The target is a DUF4397 domain-containing protein from Pseudomonadota.

Target sequence: MNNPFANRSPSLSGPATDMLPVTPSDTVDLSKVAVALYIETGGNLSFVTVTGETRNIQVADFTILPVGATRVLNMGTTASGIHALTVN

Starting antibody Fv, with heavy and light chains each numbered sequentially: VH: QITLKESGPTLVKPTQTLTLTCSFSGFSLSTGQTAVGWIRQPPGKALEWLALIFSNDHKIHTTSLKTRLTISKDTSKNQVVLTMTNMDPVDTATYYCARITHDPSPNNELTFIWGQGTTVTVSS VL: ELVLTQPPSVSAAPGQKVTISCSGSSSNSDLEGVSWYQQLPGTAPKLLIYQDDQRPSGIPDRFSGSKSGTSATLGITGLQTGDEADYYCGTTPFGTSVGVFGGGTELTVL

Modelled complex:
């Protein structure tokens, strides 16, 4: 089986290489910086962008949010099934 | 300088509807992760959260009073309004509005700033 | 439903240390994100500690917080007469919850 990611540097403009479950936290950053977030069950989503801004938005079920994020905040977040799309 | 001030009636009769206004300055409730909410304290008793509203209009109400509470904001006037229906003498308390947010800089420190409070007596 | 239990009162002499406990009744989970508040007589509460042990800017380091399992503790060293107040533990809003407060503890400095 050929792995198209083998022997290549990951690209921010290409597909993510992994999808990690997120536990919202007001004090702890994501284990890896997300290039996007996947939200299984919609609701309110509070998060910190890679530029350091705090955002608070409503999201639909099964949303892929293509925004770089460093933390998903617990205060205000009602969305669930949140995964960070990451690039190695 | 961030300030919040509560206004509204100091005396209401049982069954009436209470409307309280929080007027604030030094910040805007139009962007970010900022929330403004209401907490009450009956005389000589513990603090109790009532409700809060976020900049994106997301709202959370205490479960026990949810059917009696309405919270709304007017970002152009820098105001948050709490309405509580069917007032009863047990609702006599000091009502505080407060701003709570995780400031994105520095270090996402929690800031939690209270108004001076307004005392509401519910009596016939 | 989470209930936070505090002793109704504590006392100590000036210069001593006092601790105030906060015990949660939530089944199957540790306390999450405990805050502590000081309410001086006739005033609004003031945040002392958030997220178990974090001090906001302007709070002296003689105030400290810790948490173990379902219990949290506020510590005050070098007691001053100006520390006479009511102290509340609480949780900050999270998810669909506005948060809860403990019943409060009256500190008397003798």
């Amino acid at each position: 089986m050929n792995n198209p990611f083998a022997n290549r540097s990951p690209s921010l403009s290409g597909p993510a290489t992994d999808m990690l479950p997120v536990t919202p936290s007001d004090t702890v950053d994501l284990s890896k910086v997300a290039v996007a977030l996947y939200i299984e069950t919609g609701g309110n989503l509070s998060f910190v962008t890679v530029t350091g801004e705090t955002r608070n938005i409503q999201v639909a079920d099964f949303t892929i949010l293509p925004v770089g994020a460093t933390r998903v905040l617990n205060m205000g977040t009602t969305a669930s099934g949140i995964h960070a799309l990451t690039v190695n | 300088q961030i300030t919040l001030k509560e206004s509204g009636p100091t005396l209401v009769k049982p069954t009436q509807t209470l409307t309280l206004t929080c007027s604030f300055s030094g910040f805007s409730l139009s962007t970010g992760q900022t929330a403004v909410g209401w907490i009450r304290q009956p005389p000589g008793k513990a603090l109790e959260w009532l409700a809060l509203i976020f900049s994106n209009d997301h709202k959370i109400h205490t479960t026990s009073l949810k059917t009696r509470l309405t919270i709304s904001k007017d970002t152009s006037k820098n105001q948050v309004v709490l309405t509580m229906t069917n007032m009863d003498p047990v609702d006599t308390a000091t009502y505080y509005c407060a701003r709570i947010t995780h400031d994105p800089s520095p270090n996402n420190e929690l800031t939690f700033i209270w108004g001076q409070g307004t005392t509401v007596t519910v009596s016939s | 439903e989470l209930v936070l239990t505090q002793p109704p009162s504590v006392s100590a002499a000036p210069g001593q240390k006092v601790t105030i406990s906060c015990s949660g009744s939530s089944s199957n989970s540790d306390l999450e994100g405990v805050s502590w508040y000081q309410q001086l007589p006739g005033t609004a509460p003031k945040l002392l500690i958030y997220q178990d042990d974090q001090r906001p800017s302007g709070i002296p380091d003689r105030f400290s917080g810790s948490k173990s399992g379902t219990s949290a503790t506020l510590g005050i060293t070098g007691l001053q007469t100006g520390d006479e107040a009511d102290y509340y533990c609480g949780t900050t809003p999270f998810g669909t919850s506005v948060g809860v407060f403990g019943g409060g503890t009256e500190l008397t400095v003798l």

All structures and binding outcomes described here are computed predictions, not laboratory measurements.

Heavy Gln33, in CDR-H1, rests against target Thr54 and Leu73 and hydrogen-bonds to the backbone of Met75. Would Gln33→Val tighten or loosen the grip on the target?

Result: Tighten it, by prediction. Valine gives up the Met75 bond but adds packing with target Ser46, Arg55 and Asn56, and its backbone bonds to Thr54. A compact, branched side chain probably sits better on these strands. This candidate becomes the parent, the design to build on and beat.

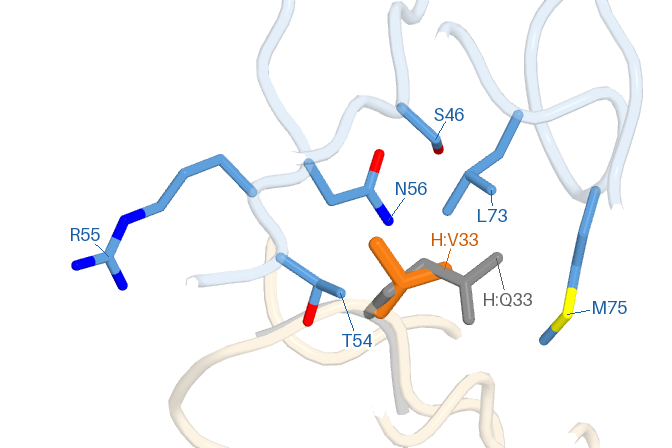
Heavy Gln33→Val beside target Ser46, Thr54 and Leu73, with the old side chain gray, the new one orange and target residues blue. The close-ups each come from a single predicted structure, whose polar contacts are dashed; only those that persist from model to model count as bonds in the text.

Heavy Phe54, in CDR-H2, lies against target Met75 and Gly76. Does Phe54→Tyr improve recognition of the target?

Result: No, predicted recognition worsens greatly, and no reliable bound arrangement emerges. The fit against this target loop may be too close to admit even an added hydroxyl.

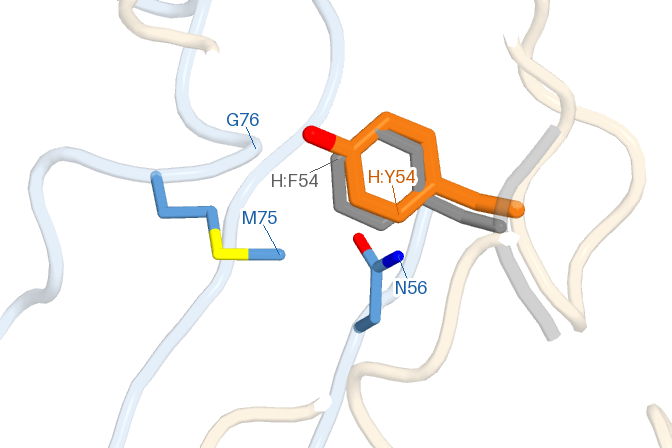
Heavy Phe54→Tyr with target Asn56, Met75 and Gly76.

Heavy Pro104, in CDR-H3, grazes target Gly52 and Thr54, while light Glu32, in CDR-L1, hydrogen-bonds to target Ser25. Is binding up, down or flat after heavy Pro104→Asp with light Glu32→Asp?

Result: Up, as modelled, making this the parent. Heavy Asp104 meets target Glu53 and bonds to the side chain and backbone of Thr54, and heavy Ser105 gains a backbone bond with target Gly52. Light Asp32 bonds to target Asn74, though near the like-charged Asp26. The new bonds plausibly help, but neither replacement can be credited alone.

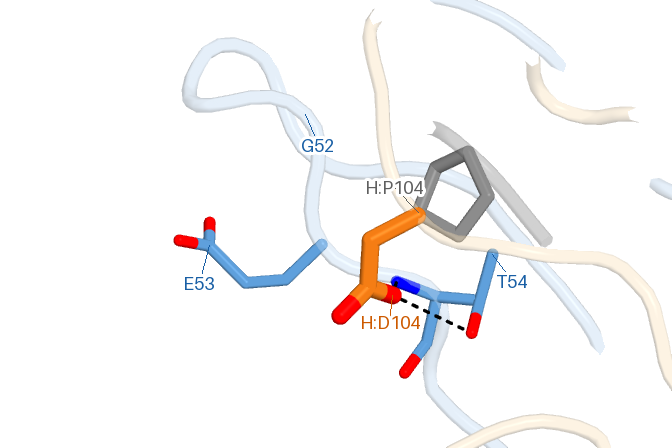
Heavy Pro104→Asp with target Gly52, Glu53 and Thr54.

Heavy Val33 touches target Ser46, Thr54, Arg55 and Leu73, and heavy Phe54 covers target Met75 and Gly76. Does a candidate with Val33→Ile and Phe54→Val bind better or worse than the parent?

Result: Far worse, in the prediction, with no dependable placement on the target. Crowding by isoleucine, loss of the aromatic ring, or both could be responsible.

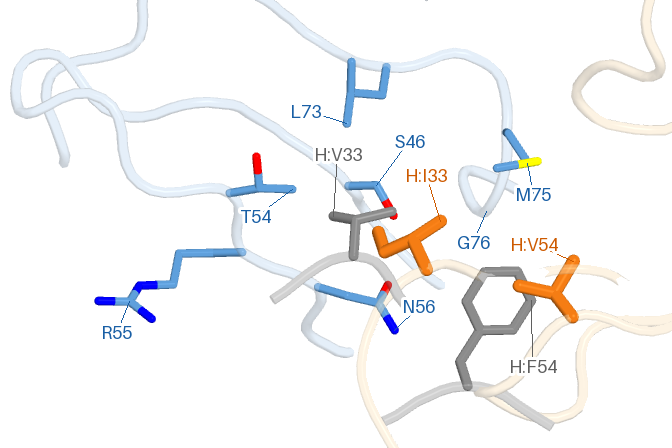
Heavy Val33→Ile and Phe54→Val with target Thr54, Leu73, Met75 and Gly76.

Would heavy Phe54→Ala, at the contact with target Met75 and Gly76, strengthen or weaken the hold?

Result: Weaken the predicted hold severely, leaving the docking uncertain. A methyl group probably cannot cover the surface that the ring does. Together with the tyrosine result, this suggests a need for both phenylalanine's size and its nonpolar edge.

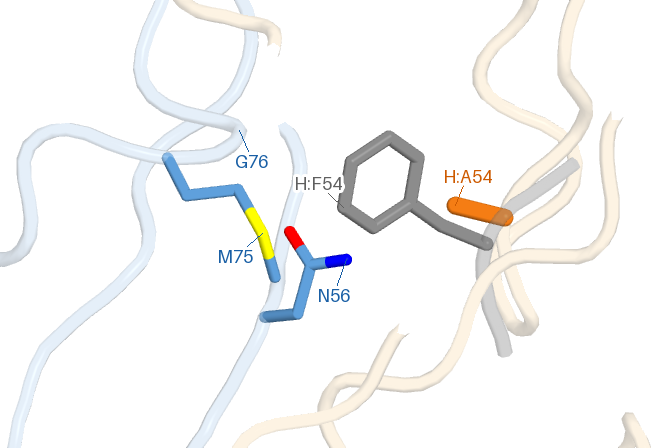
Heavy Phe54→Ala with target Asn56, Met75 and Gly76.

Heavy His102, in CDR-H3, bonds to target Asp26 and leans on Leu73 and Met75, the last also touched by heavy Phe54. Does Phe54→Gln with His102→Ala improve recognition?

Result: No, computed recognition falls steeply, and no trustworthy complex forms. Removing the rings around target Met75 is a likely cause, though their separate effects are unresolved.

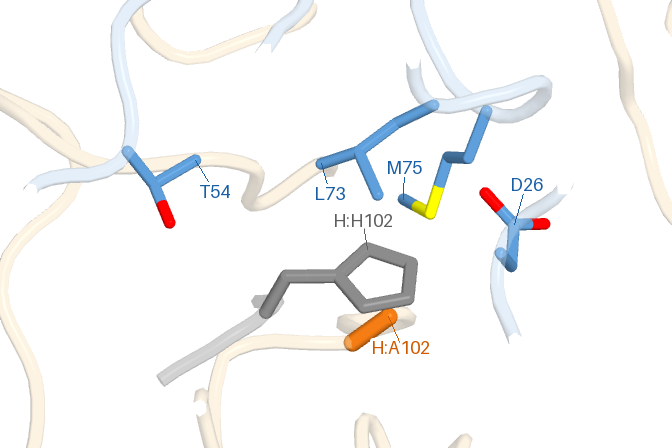
Heavy His102→Ala with target Asp26, Leu73 and Met75.

Light Asp32 bonds to target Asn74 and sits near Asp26, while light Phe94, in CDR-L3, rests on that same asparagine. Up, down or flat: binding after light Asp32→Glu and Phe94→Gln?

Result: Up, by prediction, and both replacements carry forward. Light Gln94 keeps the packing and adds a hydrogen bond to target Asn74, while the restored Glu32 makes no lasting contact. The gain may reflect a better polar partner for the asparagine, less charge repulsion, or both.

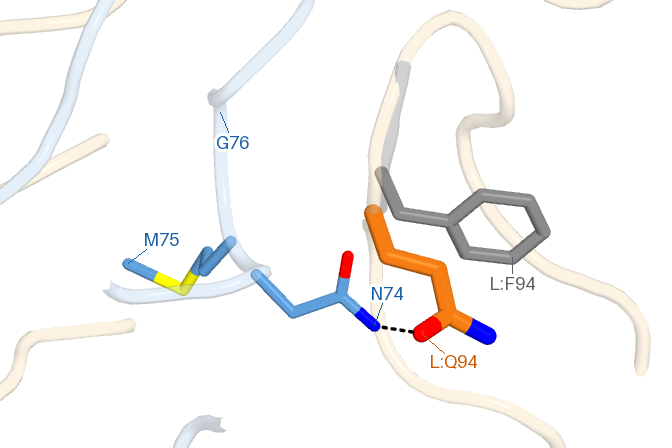
Light Phe94→Gln with target Asn74, Met75 and Gly76.

Heavy Asn108, in CDR-H3, touches target Val48 and bonds to the backbone of Gly52. Would Asn108→Leu tighten or loosen the grip?

Result: Loosen it, as modelled. Leucine still reaches target Val48, but its side chain cannot hydrogen-bond, which probably explains the decline. The backbone bond from heavy His102 to target Thr54 also goes, as does light Gln94's packing on target Asn74.

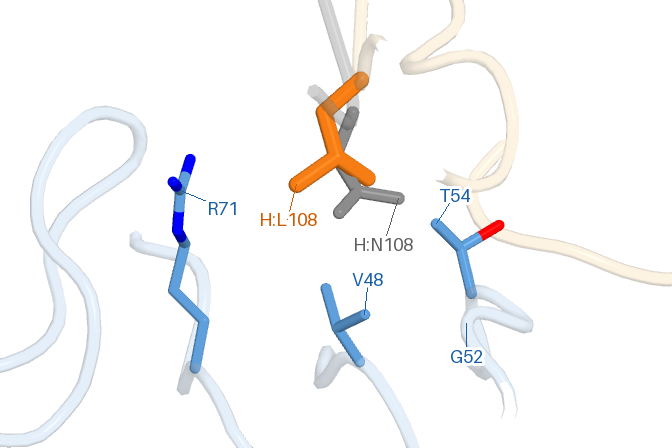
Heavy Asn108→Leu with target Val48 and Gly52.

Heavy Val33 nestles around target Thr54, and heavy Asn108 bridges target Val48 and Gly52. Does combining Val33→Gln with Asn108→Leu give better recognition?

Result: No, predicted recognition is much poorer. Glutamine bonds to target Ser46 but packs only against Thr54, and heavy His102 and Asp104 lose their bonds to that threonine. The drop exceeds that from leucine alone, again supporting valine at heavy position 33.

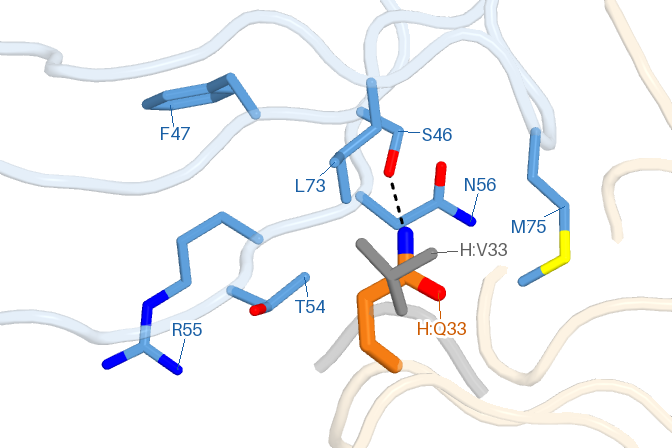
Heavy Val33→Gln with target Ser46, Thr54, Arg55 and Leu73.

Heavy Ser55, in CDR-H2, has no stable target contact, while heavy Asp104 bonds to target Thr54 beside the like-charged Glu53. Is binding better or worse with Ser55→Gln and Asp104→Ser?

Result: Worse; expected binding drops. Glutamine bonds to target Asn56, and serine bonds to target Glu53 and the Thr54 backbone. These gains make the decline hard to explain, although the lost bond to the threonine's side chain may matter.

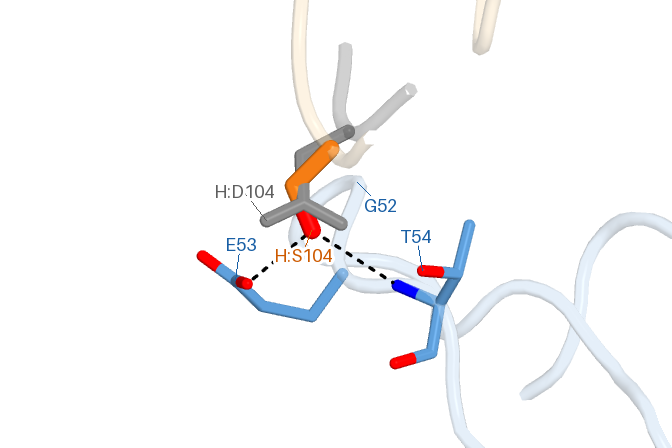
Heavy Asp104→Ser with target Glu53 and Thr54.

Heavy Asp104 and Asn108 hydrogen-bond to target Thr54 and Gly52, respectively. Does binding go up, go down or stay flat after Asp104→Thr and Asn108→Gly?

Result: Down, in the computation. The new threonine merely rests on target Thr54, glycine holds no contact, and heavy His102 trades its Thr54 bond for one to the target's Asp26 backbone. CDR-H3 seems to lose its polar anchoring on the strand.

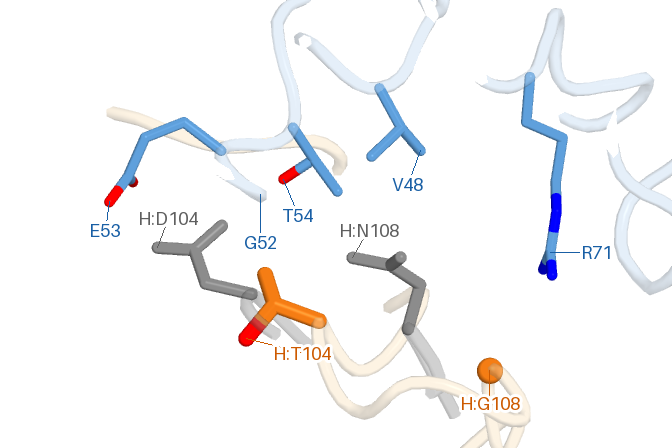
Heavy Asp104→Thr and Asn108→Gly with target Val48, Gly52 and Thr54.

Heavy Asn108 contacts target Val48 and Gly52, and light Pro93, in CDR-L3, brushes target Met75. Would heavy Asn108→Trp with light Pro93→Trp firm up or slacken the grip?

Result: Slacken it greatly, by prediction, with no credible bound structure. Either bulky ring might clash, and removing proline could also reshape CDR-L3.

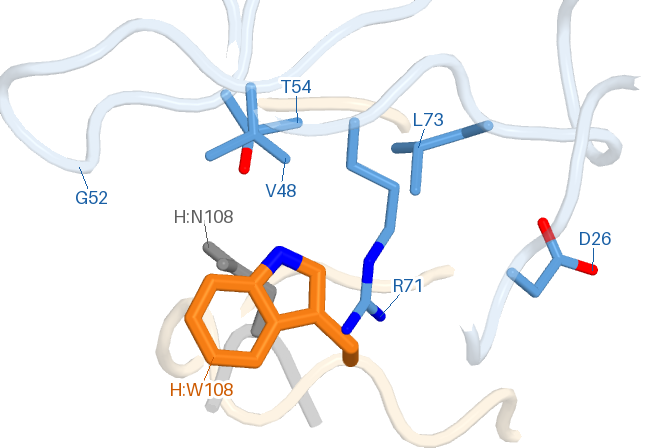
Heavy Asn108→Trp with target Val48, Gly52 and Arg71.

Light Gly95, in CDR-L3, bonds backbone to backbone with target Asn74, and heavy Asn108 bonds to target Gly52. Do heavy Asn108→Asp and light Gly95→Pro improve recognition?

Result: No, modelled recognition worsens sharply, and the antibody finds no convincing position. Aspartate lacks asparagine's side-chain hydrogen-bond donor and proline lacks glycine's backbone NH, so either could break a link to the target.

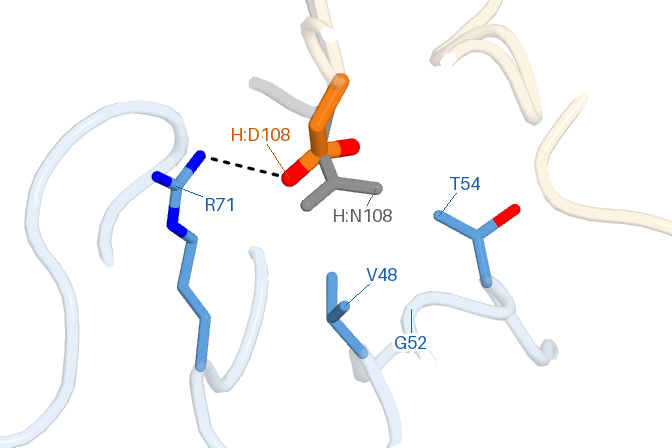
Heavy Asn108→Asp with target Val48 and Gly52.

Heavy Phe54 sits on target Met75 and Gly76, and heavy Asp104 engages target Glu53 and Thr54. Up, down or flat: binding after Phe54→Ile and Asp104→Ala?

Result: Far down, as predicted, with a structure too uncertain to read contacts from. Losing the ring may be enough, but alanine also removes the carboxylate that holds target Thr54.

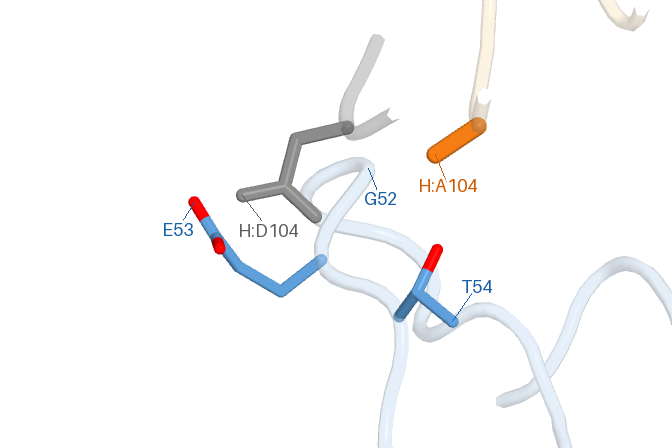
Heavy Asp104→Ala with target Glu53 and Thr54.

Heavy Ser105 and light Gly95 pair their backbones with target Gly52 and Asn74, respectively. Does a candidate with Ser105→Thr and Gly95→Pro bind better or worse than the parent?

Result: Much worse, by prediction. Threonine disengages, and proline lies against target Thr77 and Thr78 instead. New bonds elsewhere, including heavy Asp103 to target Thr54, apparently cannot make up for the lost backbone pairing.

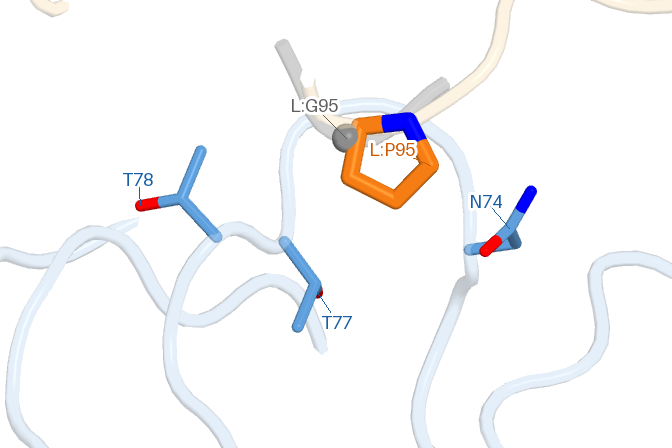
Light Gly95→Pro with target Asn74, Thr77 and Thr78.

Heavy His102 touches target Asp26, Leu73 and Met75 and bonds through its backbone to Thr54, while heavy Asn107 skims target Arg71. Would His102→Trp with Asn107→His tighten or loosen the grip?

Result: Loosen it, as computed. Tryptophan lies against target Asp26, Thr27 and Met75, and the new histidine makes no steady contact. Heavy positions 102 and 104 lose their bonds to target Thr54, suggesting that the pair shifts CDR-H3 off the strand.

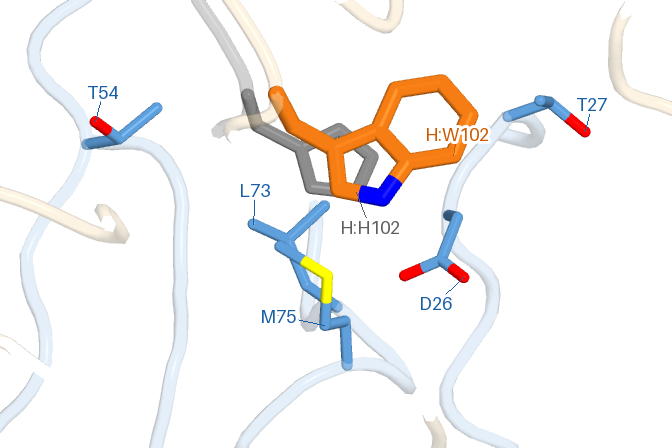
Heavy His102→Trp with target Asp26, Thr27, Thr54 and Met75.

Heavy Thr101 only just reaches target Met75, and heavy Asn108 meets target Val48 and Gly52. Does recognition improve with Thr101→Val and Asn108→Ala?

Result: No, predicted recognition is far weaker, without a well-defined complex. Loss of the asparagine's bond to target Gly52 may contribute, and valine could also disturb CDR-H3.

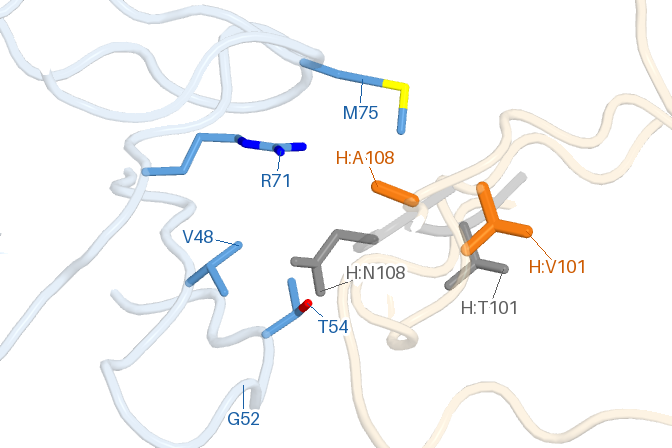
Heavy Thr101→Val and Asn108→Ala with target Val48, Gly52 and Met75.

Heavy His102 lies among target Asp26, Leu73 and Met75, and light Thr96, in CDR-L3, lightly touches target Thr78. Is binding better or worse with heavy His102→Tyr and light Thr96→Gly?

Result: Better; predicted binding improves, and both replacements are kept. Tyrosine hydrogen-bonds to target Asp26 while retaining the Met75 packing and the backbone bond to Thr54. Glycine stays at the fringe, but light Gly95 gains a bond to target Asn74, and light Gln51 one to target Asp26. Tyrosine's hydroxyl and a more pliable CDR-L3 could each contribute.

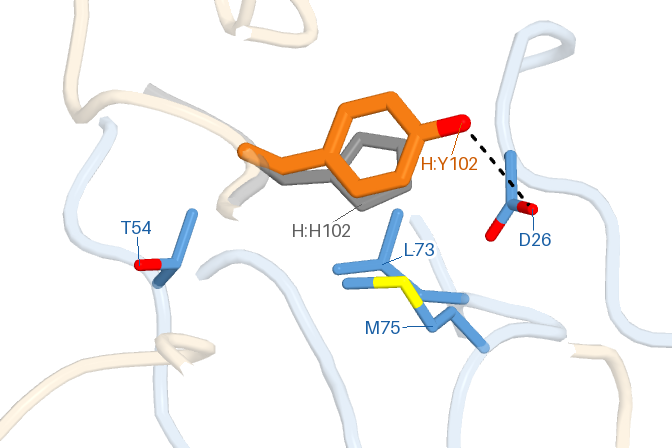
Heavy His102→Tyr with target Asp26, Thr54 and Met75.

This last candidate is the best overall and is predicted to bind far better than the starting design. It carries heavy Gln33→Val, His102→Tyr and Pro104→Asp, with light Phe94→Gln and Thr96→Gly.

Final sequences: VH: QITLKESGPTLVKPTQTLTLTCSFSGFSLSTGVTAVGWIRQPPGKALEWLALIFSNDHKIHTTSLKTRLTISKDTSKNQVVLTMTNMDPVDTATYYCARITYDDSPNNELTFIWGQGTTVTVSS VL: ELVLTQPPSVSAAPGQKVTISCSGSSSNSDLEGVSWYQQLPGTAPKLLIYQDDQRPSGIPDRFSGSKSGTSATLGITGLQTGDEADYYCGTTPQGGSVGVFGGGTELTVL

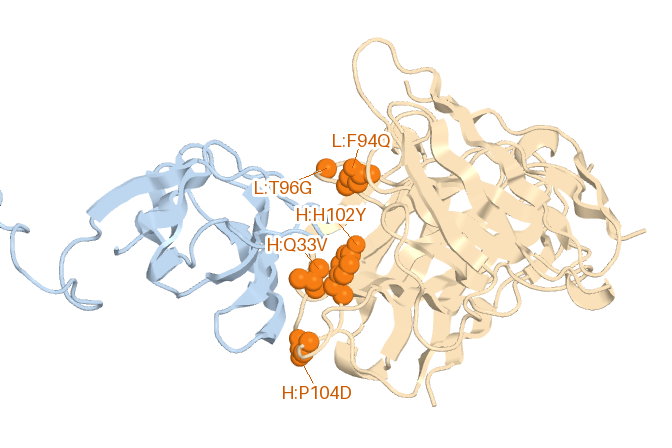
The whole final complex, with the target pale blue, the antibody pale orange and side chains that differ from the start as orange spheres.

The predictions favor a binder that holds both the target strand around Thr54 and the target loop around Met75. On the strand, they favor compact valine at heavy 33 and hydrogen bonding from heavy Asp104, Ser105 and Asn108, with heavy Asn56 bonding farther along to target Asn44 and Asn56. At the loop, they favor phenylalanine at heavy 54, since every candidate that replaces it fares far worse, and heavy Ile100 adds nonpolar contact with target Met75.

Paired replacements give less direct support for an aromatic residue at heavy 102 that can bond to target Asp26, an amide at light 94 facing target Asn74, and glycines at light 95 and 96. The predictions argue against giving up the asparagine at heavy 108 and, again from pairs, against proline at light 95 or tryptophan at heavy 102. They also disfavor trading the hydrogen bonds to target Gly52 and Thr54 for new contacts elsewhere.